# A minibinder against LpqE, side chain by side chain

A phenylalanine stands out at this site, its ring set beside an aspartate in a loop near the C-terminus of the target, the Cutibacterium lipoprotein LpqE. Facing it is a 79-residue minibinder built from helices and strands. All structures and effects described here come from computation, not experiment.

Target sequence: MIDRRRMTAVFAAIGVFALAACGSDPKVLTSYTPAAGVSGSSDTVKVQNLVLINGDGLARVSAAVVSRSDDTVVGITGQPLKPDNSLSGQSFAVKTVDVKLPAQTSVDLTQSNLQAPVEGLSDGLLAKVTITFAHSAPIILNAPVVPSTHPDFEKHAPSASAQS

Starting binder: SEEEIRRIRKELEEEFKRLSKETGKPIKVKMFFYELRNGQLLIIANLEAKSIKDLEEMASKAKNEIAKSFLEQAIDLLQ

Here is the predicted structure of the unmutated complex.
């Protein structure tokens, strides 16, 4: 371990704890069920903690990405999902995506201001998001949609002036 | 629920404090909680540590499964 190799890592992970306490109907015992669709990988790229921060008709992409080899994020598209995870609403796309992924380097997409105009995106549901790369297979995830007004996300809220 | 979020947050904060004390290594953890409409709880954690080796040591000593998962995901991302 070299002293000058300080590690600053941004991680978000979904641990899904769904505790359904039955009130008025037959008792239901629930077990831990991991959330689907917030982390995923291809042979060469890992995406972790993908969420969409939703506000004011815009969605901002938040995720951490690492690639084994030099690569580039070249596209991000999505479509809202209904509560049963079927497709709904209008698809959306970040207009211009050109985020370099140096080999074996964690890249925080939250800092890249990747935003899309959206219509009908619902807080607390999921969206099917496809991330495309110049040299790797796409990664498809069911990303949670979180409100930009939530105290934990408001510093990363989408902004019309930040679109590029 | 809010009560369940407070309980889980406290358990995770205590676990990371314990791991830092037992290993003698610093770790900074920031967590975000959001309840999805289906009742599932989204937990997002940001970890700051001095090295991957420190995270590996903490993961090997972790007793809380959520904290262990956060540590293992961090190790996997940074390798």

The binder's first strand lays Phe32 against that pair, target Asp152 and Phe153, while the backbone of binder Phe33 hydrogen-bonds to target His150 and Asp152. Binder Arg37 holds the target backbone at Asp123 and Gly124. The second strand and third helix complete the interface.

## The third helix and the second strand

We begin with F70W, in the third helix, where binder Phe70 has no consistent contact with the target. Carrying F70W, the binder is predicted to be essentially unchanged in binding. The pose adjusts and the tryptophan meets target Ala12, apparently to little benefit. The starting binder remains the working design.

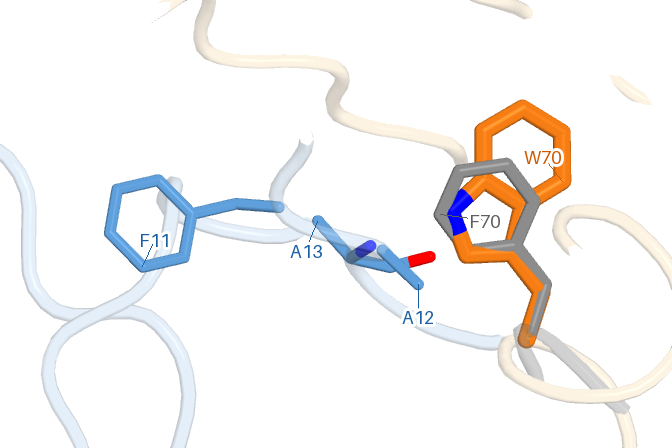
F70W near target Phe11, Ala12 and Ala13, with the old binder superposed on the new pose, the old side chain gray, the new one orange and target residues blue. Each close-up shows one of several predicted models, with close polar atoms joined by dashes; some don't hold up in repeat predictions, and the text doesn't count them.

The next design pairs L42V with I44H on the second strand, where Leu42 rests on target Pro144 and Ile44 on target Phe153. Together they render the binder far less potent in predicted binding, and no reliable pose emerges. Shortening one hydrophobic side chain and making the other polar probably undermines the strand's packing, though their effects cannot be separated.

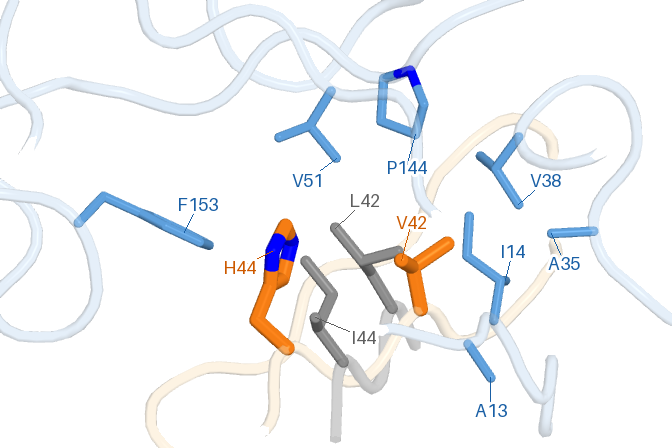
L42V and I44H, superposed on the earlier pose, near target Val38, Val51, Pro144 and Phe153.

L77F changes a third-helix leucine that lies against target Gln48 and Val66. Predicted binding under L77F is improved, and this becomes the working design. With a shift in pose, the ring keeps those partners and also reaches target Lys46, Ala64 and Val65. A broad, flat side chain seems to cover these target strands better than leucine does.

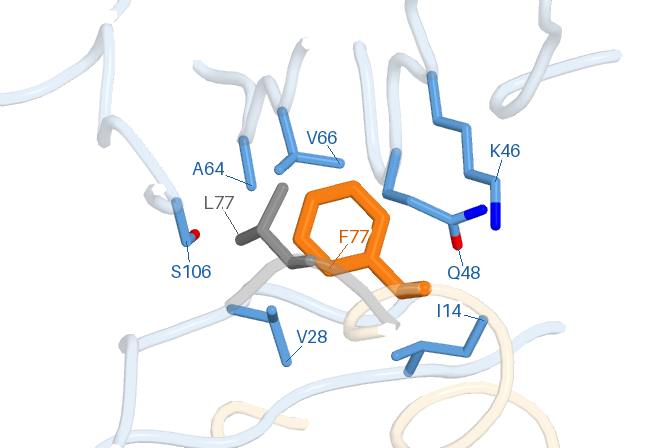
L77F among target Lys46, Gln48, Ala64 and Val66.

L42E puts a carboxylate where binder Leu42 meets target Pro144. With it, the binder is severely impaired in modelled binding and cannot be placed with confidence. A proline ring offers nothing to repay the cost of stripping water from a charge, which may explain the loss. Leu42 stays.

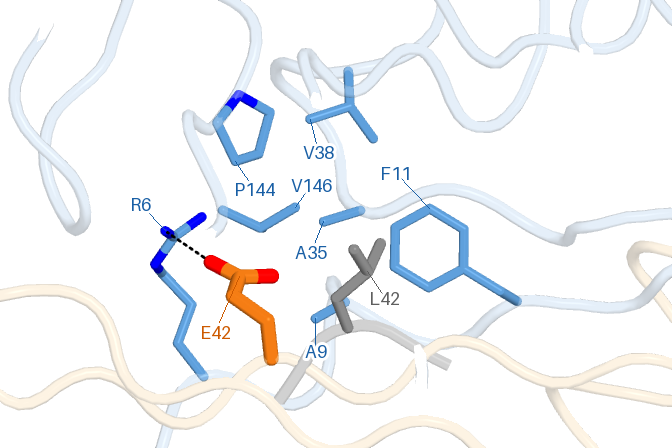
L42E with target Ala35, Val38, Pro144 and Val146.

Farther along the strand, L47W enlarges a leucine that has no regular target partner. The mutation makes the binder less potent in the prediction and is dropped. The tryptophan reaches target Ala13, but the pose moves and binder Ile44 loses the contact it has with target Asn49 in the working design. The extra bulk may be nudging the strand out of place.

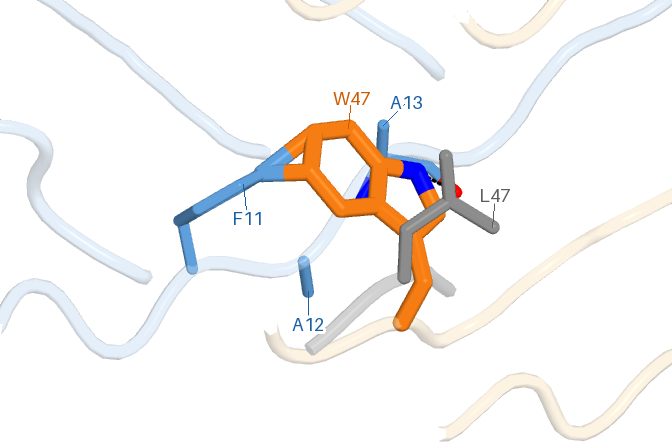
L47W near target Phe11, Ala12 and Ala13, with the old binder superposed on the new pose.

I66R and A74H alter third-helix residues that make no lasting contact with LpqE. Computed binding is preserved, and the working design stands. In the shifted pose, Arg66 grazes target Phe17, while His74 hydrogen-bonds to the backbone of target Phe11 and leans on Phe11 and Ala13. As with F70W, touching this N-terminal stretch appears to be worth little.

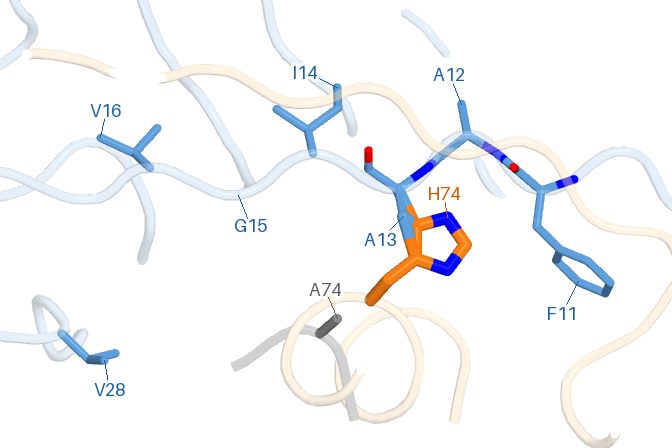
A74H beside target Phe11, Ala12, Ala13 and Ile14.

## The interface rim and the first helix

Q40W replaces a glutamine at the start of the second strand that only brushes target Thr33, Pro34 and Ala35. Carrying it, the binder is expected to bind less well than the working design, so Gln40 stays. The indole settles on target Phe17 and the pose shifts, perhaps at the expense of a better fit elsewhere.

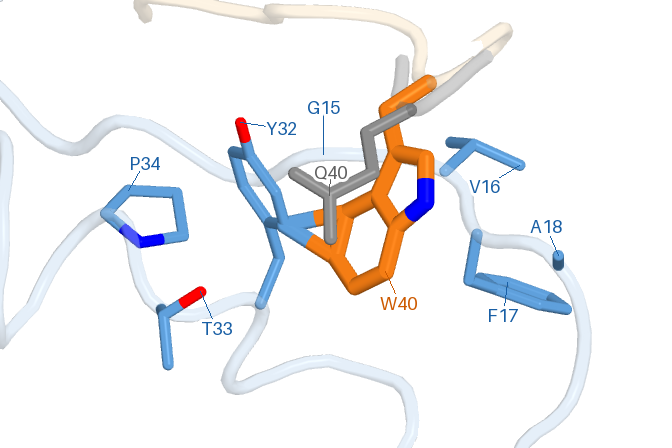
Q40W with target Phe17, Tyr32, Thr33 and Pro34.

E4P falls in the first helix, where Glu4 has no stable target contact. It leaves the binder neither more nor less potent in the model and is not kept. The proline finds no partner either, although binder Gln73 gains a backbone hydrogen bond with target Gln48. Helices often tolerate proline in their first turn, which probably applies here.

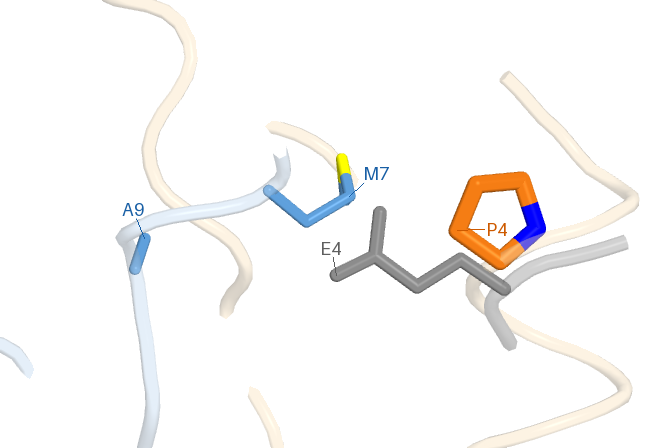
E4P with target Met7 and Ala9.

## The first strand at Tyr34

Y34A removes the ring that binder Tyr34 sets against target Gly124, Val146, Pro147 and His150. Predicted binding is greatly impaired, and no dependable pose is found. A methyl group presumably leaves too much of this patch uncovered.

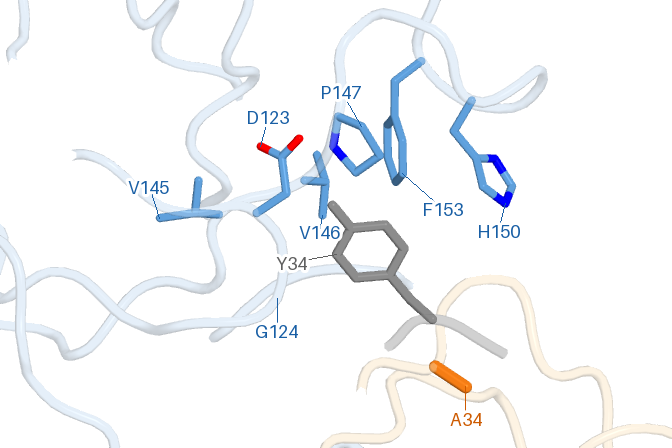
Y34A facing target Gly124, Val146, Pro147 and His150.

Y34D exchanges the same tyrosine, on the same patch, for a short acid. This binder also falls far below the working design in computed binding. The pose shifts, and the aspartate only skims target Val146, Pro147, His150 and Phe153. Both results suggest a need for nonpolar bulk here, and the working design keeps Tyr34.

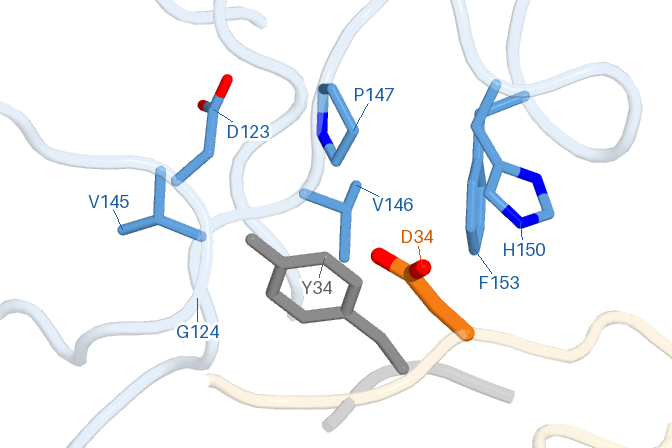
Y34D facing target Val146, Pro147, His150 and Phe153.

## The second strand and the second helix

I43R and I44L change neighbours on the second strand: Ile43 has no consistent target contact, while Ile44 now sits against target Asn49 and Val51. The pair renders the binder more potent in predicted binding, and both enter the working design. The pose adjusts, with Leu44 on target Asn49 and Arg43 still lacking a partner. These contacts do not explain the gain, and neither mutation can be credited alone.

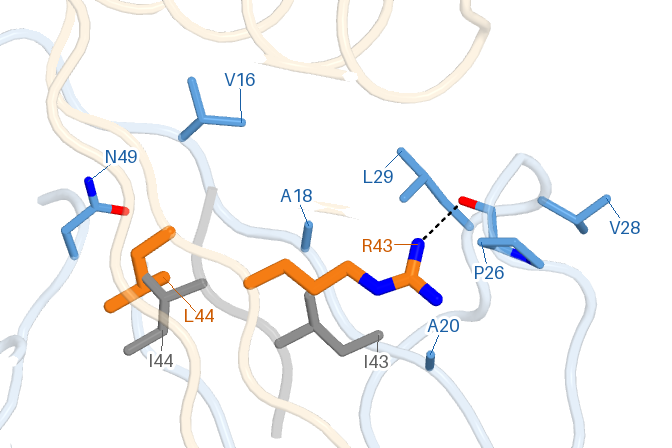
I43R and I44L with target Pro26, Val28, Leu29 and Asn49.

Q40Y comes with I52D, the former replacing a glutamine that grazes target Thr33, the latter a second-helix isoleucine with no regular target contact. Modelled binding under the pair is severely impaired, and the design is set aside. The binder adopts a different pose in which neither new residue engages the target, so the contacts single out neither mutation.

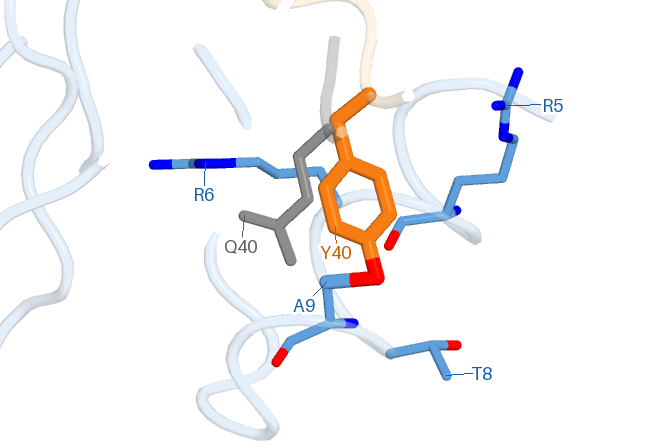
Q40Y near target Arg5, Arg6, Thr8 and Ala9, with the old binder superposed on the new pose.

L47R introduces a charge at binder Leu47, which still has no settled target partner. Carrying it, the binder is predicted to bind far more weakly, and Leu47 is retained. No trustworthy pose results. Since tryptophan also does harm here, this leucine may support the binder's own fold or the seating of its strand.

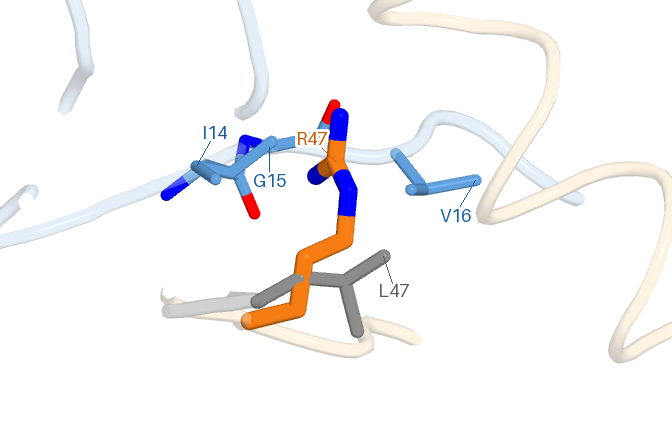
L47R, superposed on the earlier pose, near target Ile14, Gly15 and Val16.

Q40Y now appears alone, again replacing the glutamine that brushes target Thr33. It leaves predicted potency about where it was, and the working design is unchanged. The pose shifts and the new ring lies against target Tyr32. The earlier double mutant's loss therefore points to I52D, alone or in combination, possibly because a charge disrupts packing within the binder.

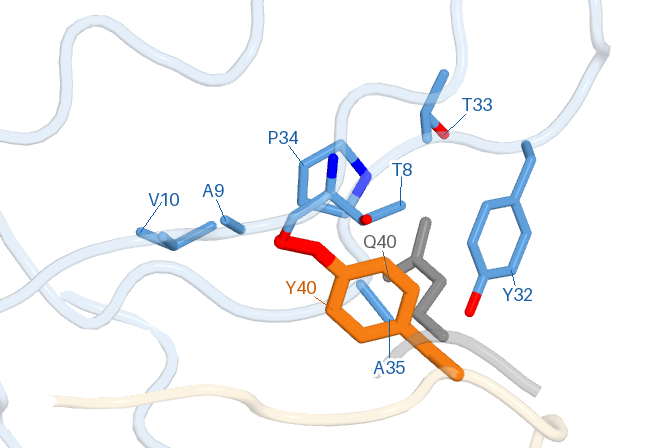
Q40Y beside target Tyr32, Thr33, Pro34 and Ala35.

R43I and I52V restore isoleucine on the second strand and trim the second-helix side chain; neither Arg43 nor Ile52 consistently touches LpqE. Computed binding is impaired, so neither mutation is kept. The binder takes a different pose, with both new residues still lacking target partners. The effect is presumably indirect and could come from either position.

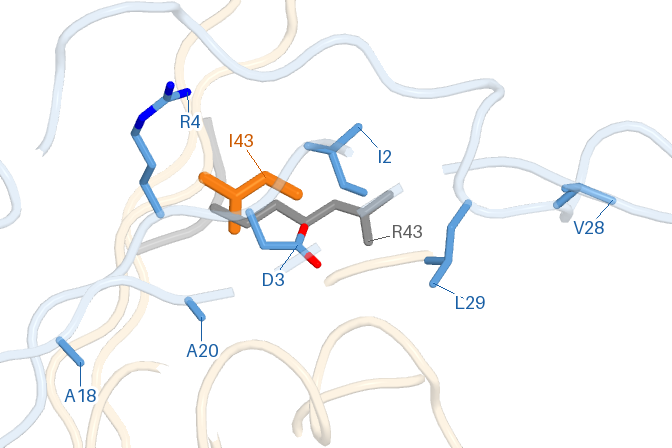
R43I with target Ala18, Ala20, Val28 and Leu29.

## The first strand and the Phe153 loop

Y34I puts a branched aliphatic side chain in place of the tyrosine resting on target Gly124, Val146, Pro147 and His150. Carrying Y34I, the binder is improved in predicted binding and becomes the working design. In a shifted pose, Ile34 nestles against target Val51, Pro144, Val146 and Phe153. Binder Leu36 moves from target Gly124 to Leu126, and binder Lys30 no longer sits close to the like charge of target Lys155. Isoleucine suits a strand and supplies the nonpolar bulk that alanine and aspartate lack, and it probably fits this hydrophobic cluster better than tyrosine.

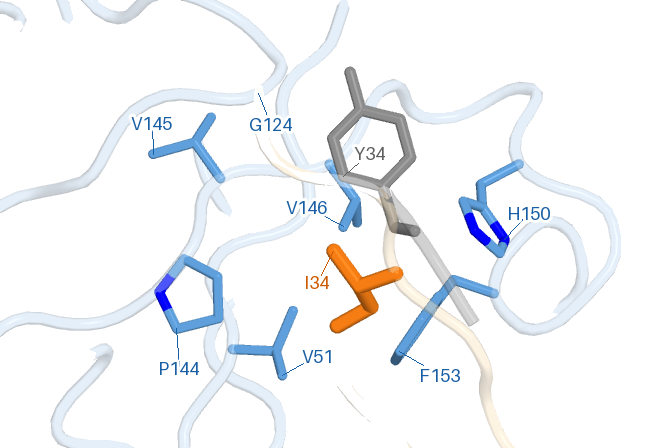
Y34I among target Val51, Pro144, Val146 and Phe153.

F32R replaces the binder ring lying on target Asp152 and Phe153. It renders the binder less potent in the prediction, and Phe32 stays. The pose shifts, and the arginine lies against the same residues with no salt bridge evident. An aromatic ring likely packs better here than a flexible charged chain, despite the nearby acid.

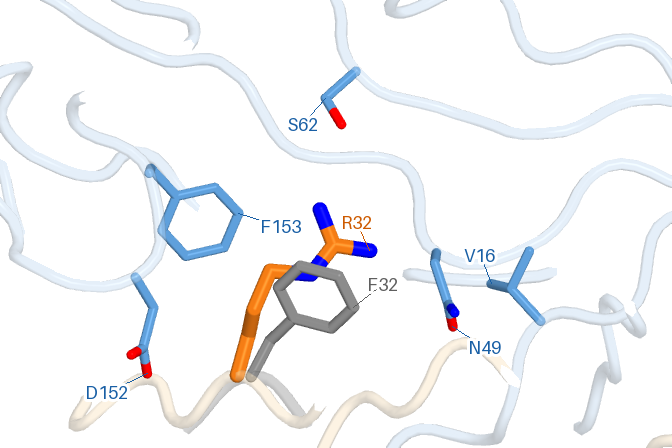
F32R near target Asp152 and Phe153, with the old binder superposed on the new pose.

## The whole interface

The best design carries Y34I, I43R, I44L and L77F. It is predicted to bind far better than the starting binder, and its interface is modelled with confidence.

Final sequence: SEEEIRRIRKELEEEFKRLSKETGKPIKVKMFFIELRNGQLLRLANLEAKSIKDLEEMASKAKNEIAKSFLEQAIDFLQ

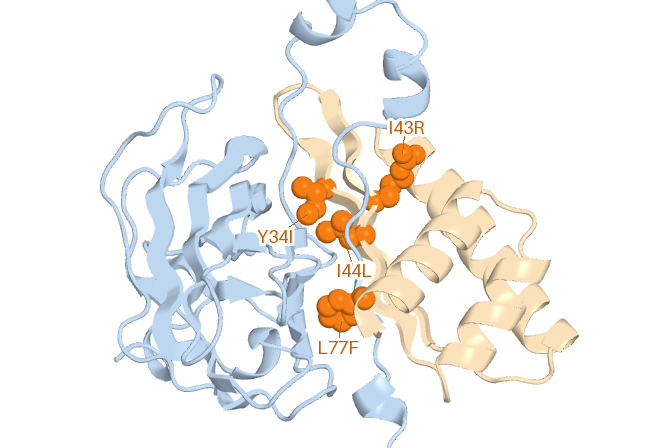
The final complex, with the target pale blue, the binder pale orange and side chains that differ from the start as orange spheres.

The predictions favor well-fitted nonpolar side chains on the target's strands and its Phe153 loop. At binder position 34, isoleucine does best of those tried, against target Val51, Pro144, Val146 and Phe153. Position 77 prefers phenylalanine to leucine over target Lys46, Gln48 and Ala64 to Val66. Position 32 prefers phenylalanine to arginine, and position 42 is best left as leucine on target Pro144. Binder Arg43 and Leu44 are favored as a pair.

Polar contacts surround this packing in the final model, though no design tests them directly. Binder Arg9 forms a salt bridge with target Asp152, binder Phe33 and Arg37 keep their hydrogen bonds, binder Ala45 and Asn46 bond to target Asn49, and binder Asp76 makes a backbone hydrogen bond with target Lys46.

The predictions disfavor a tiny or acidic residue at binder position 34, an acid at 42 and tryptophan at 40, and they show no reward for new contacts with the target's N-terminal stretch. They also favor leaving binder Leu47, and probably Ile52, alone: a side chain with no target partner can still matter to the modelled interface.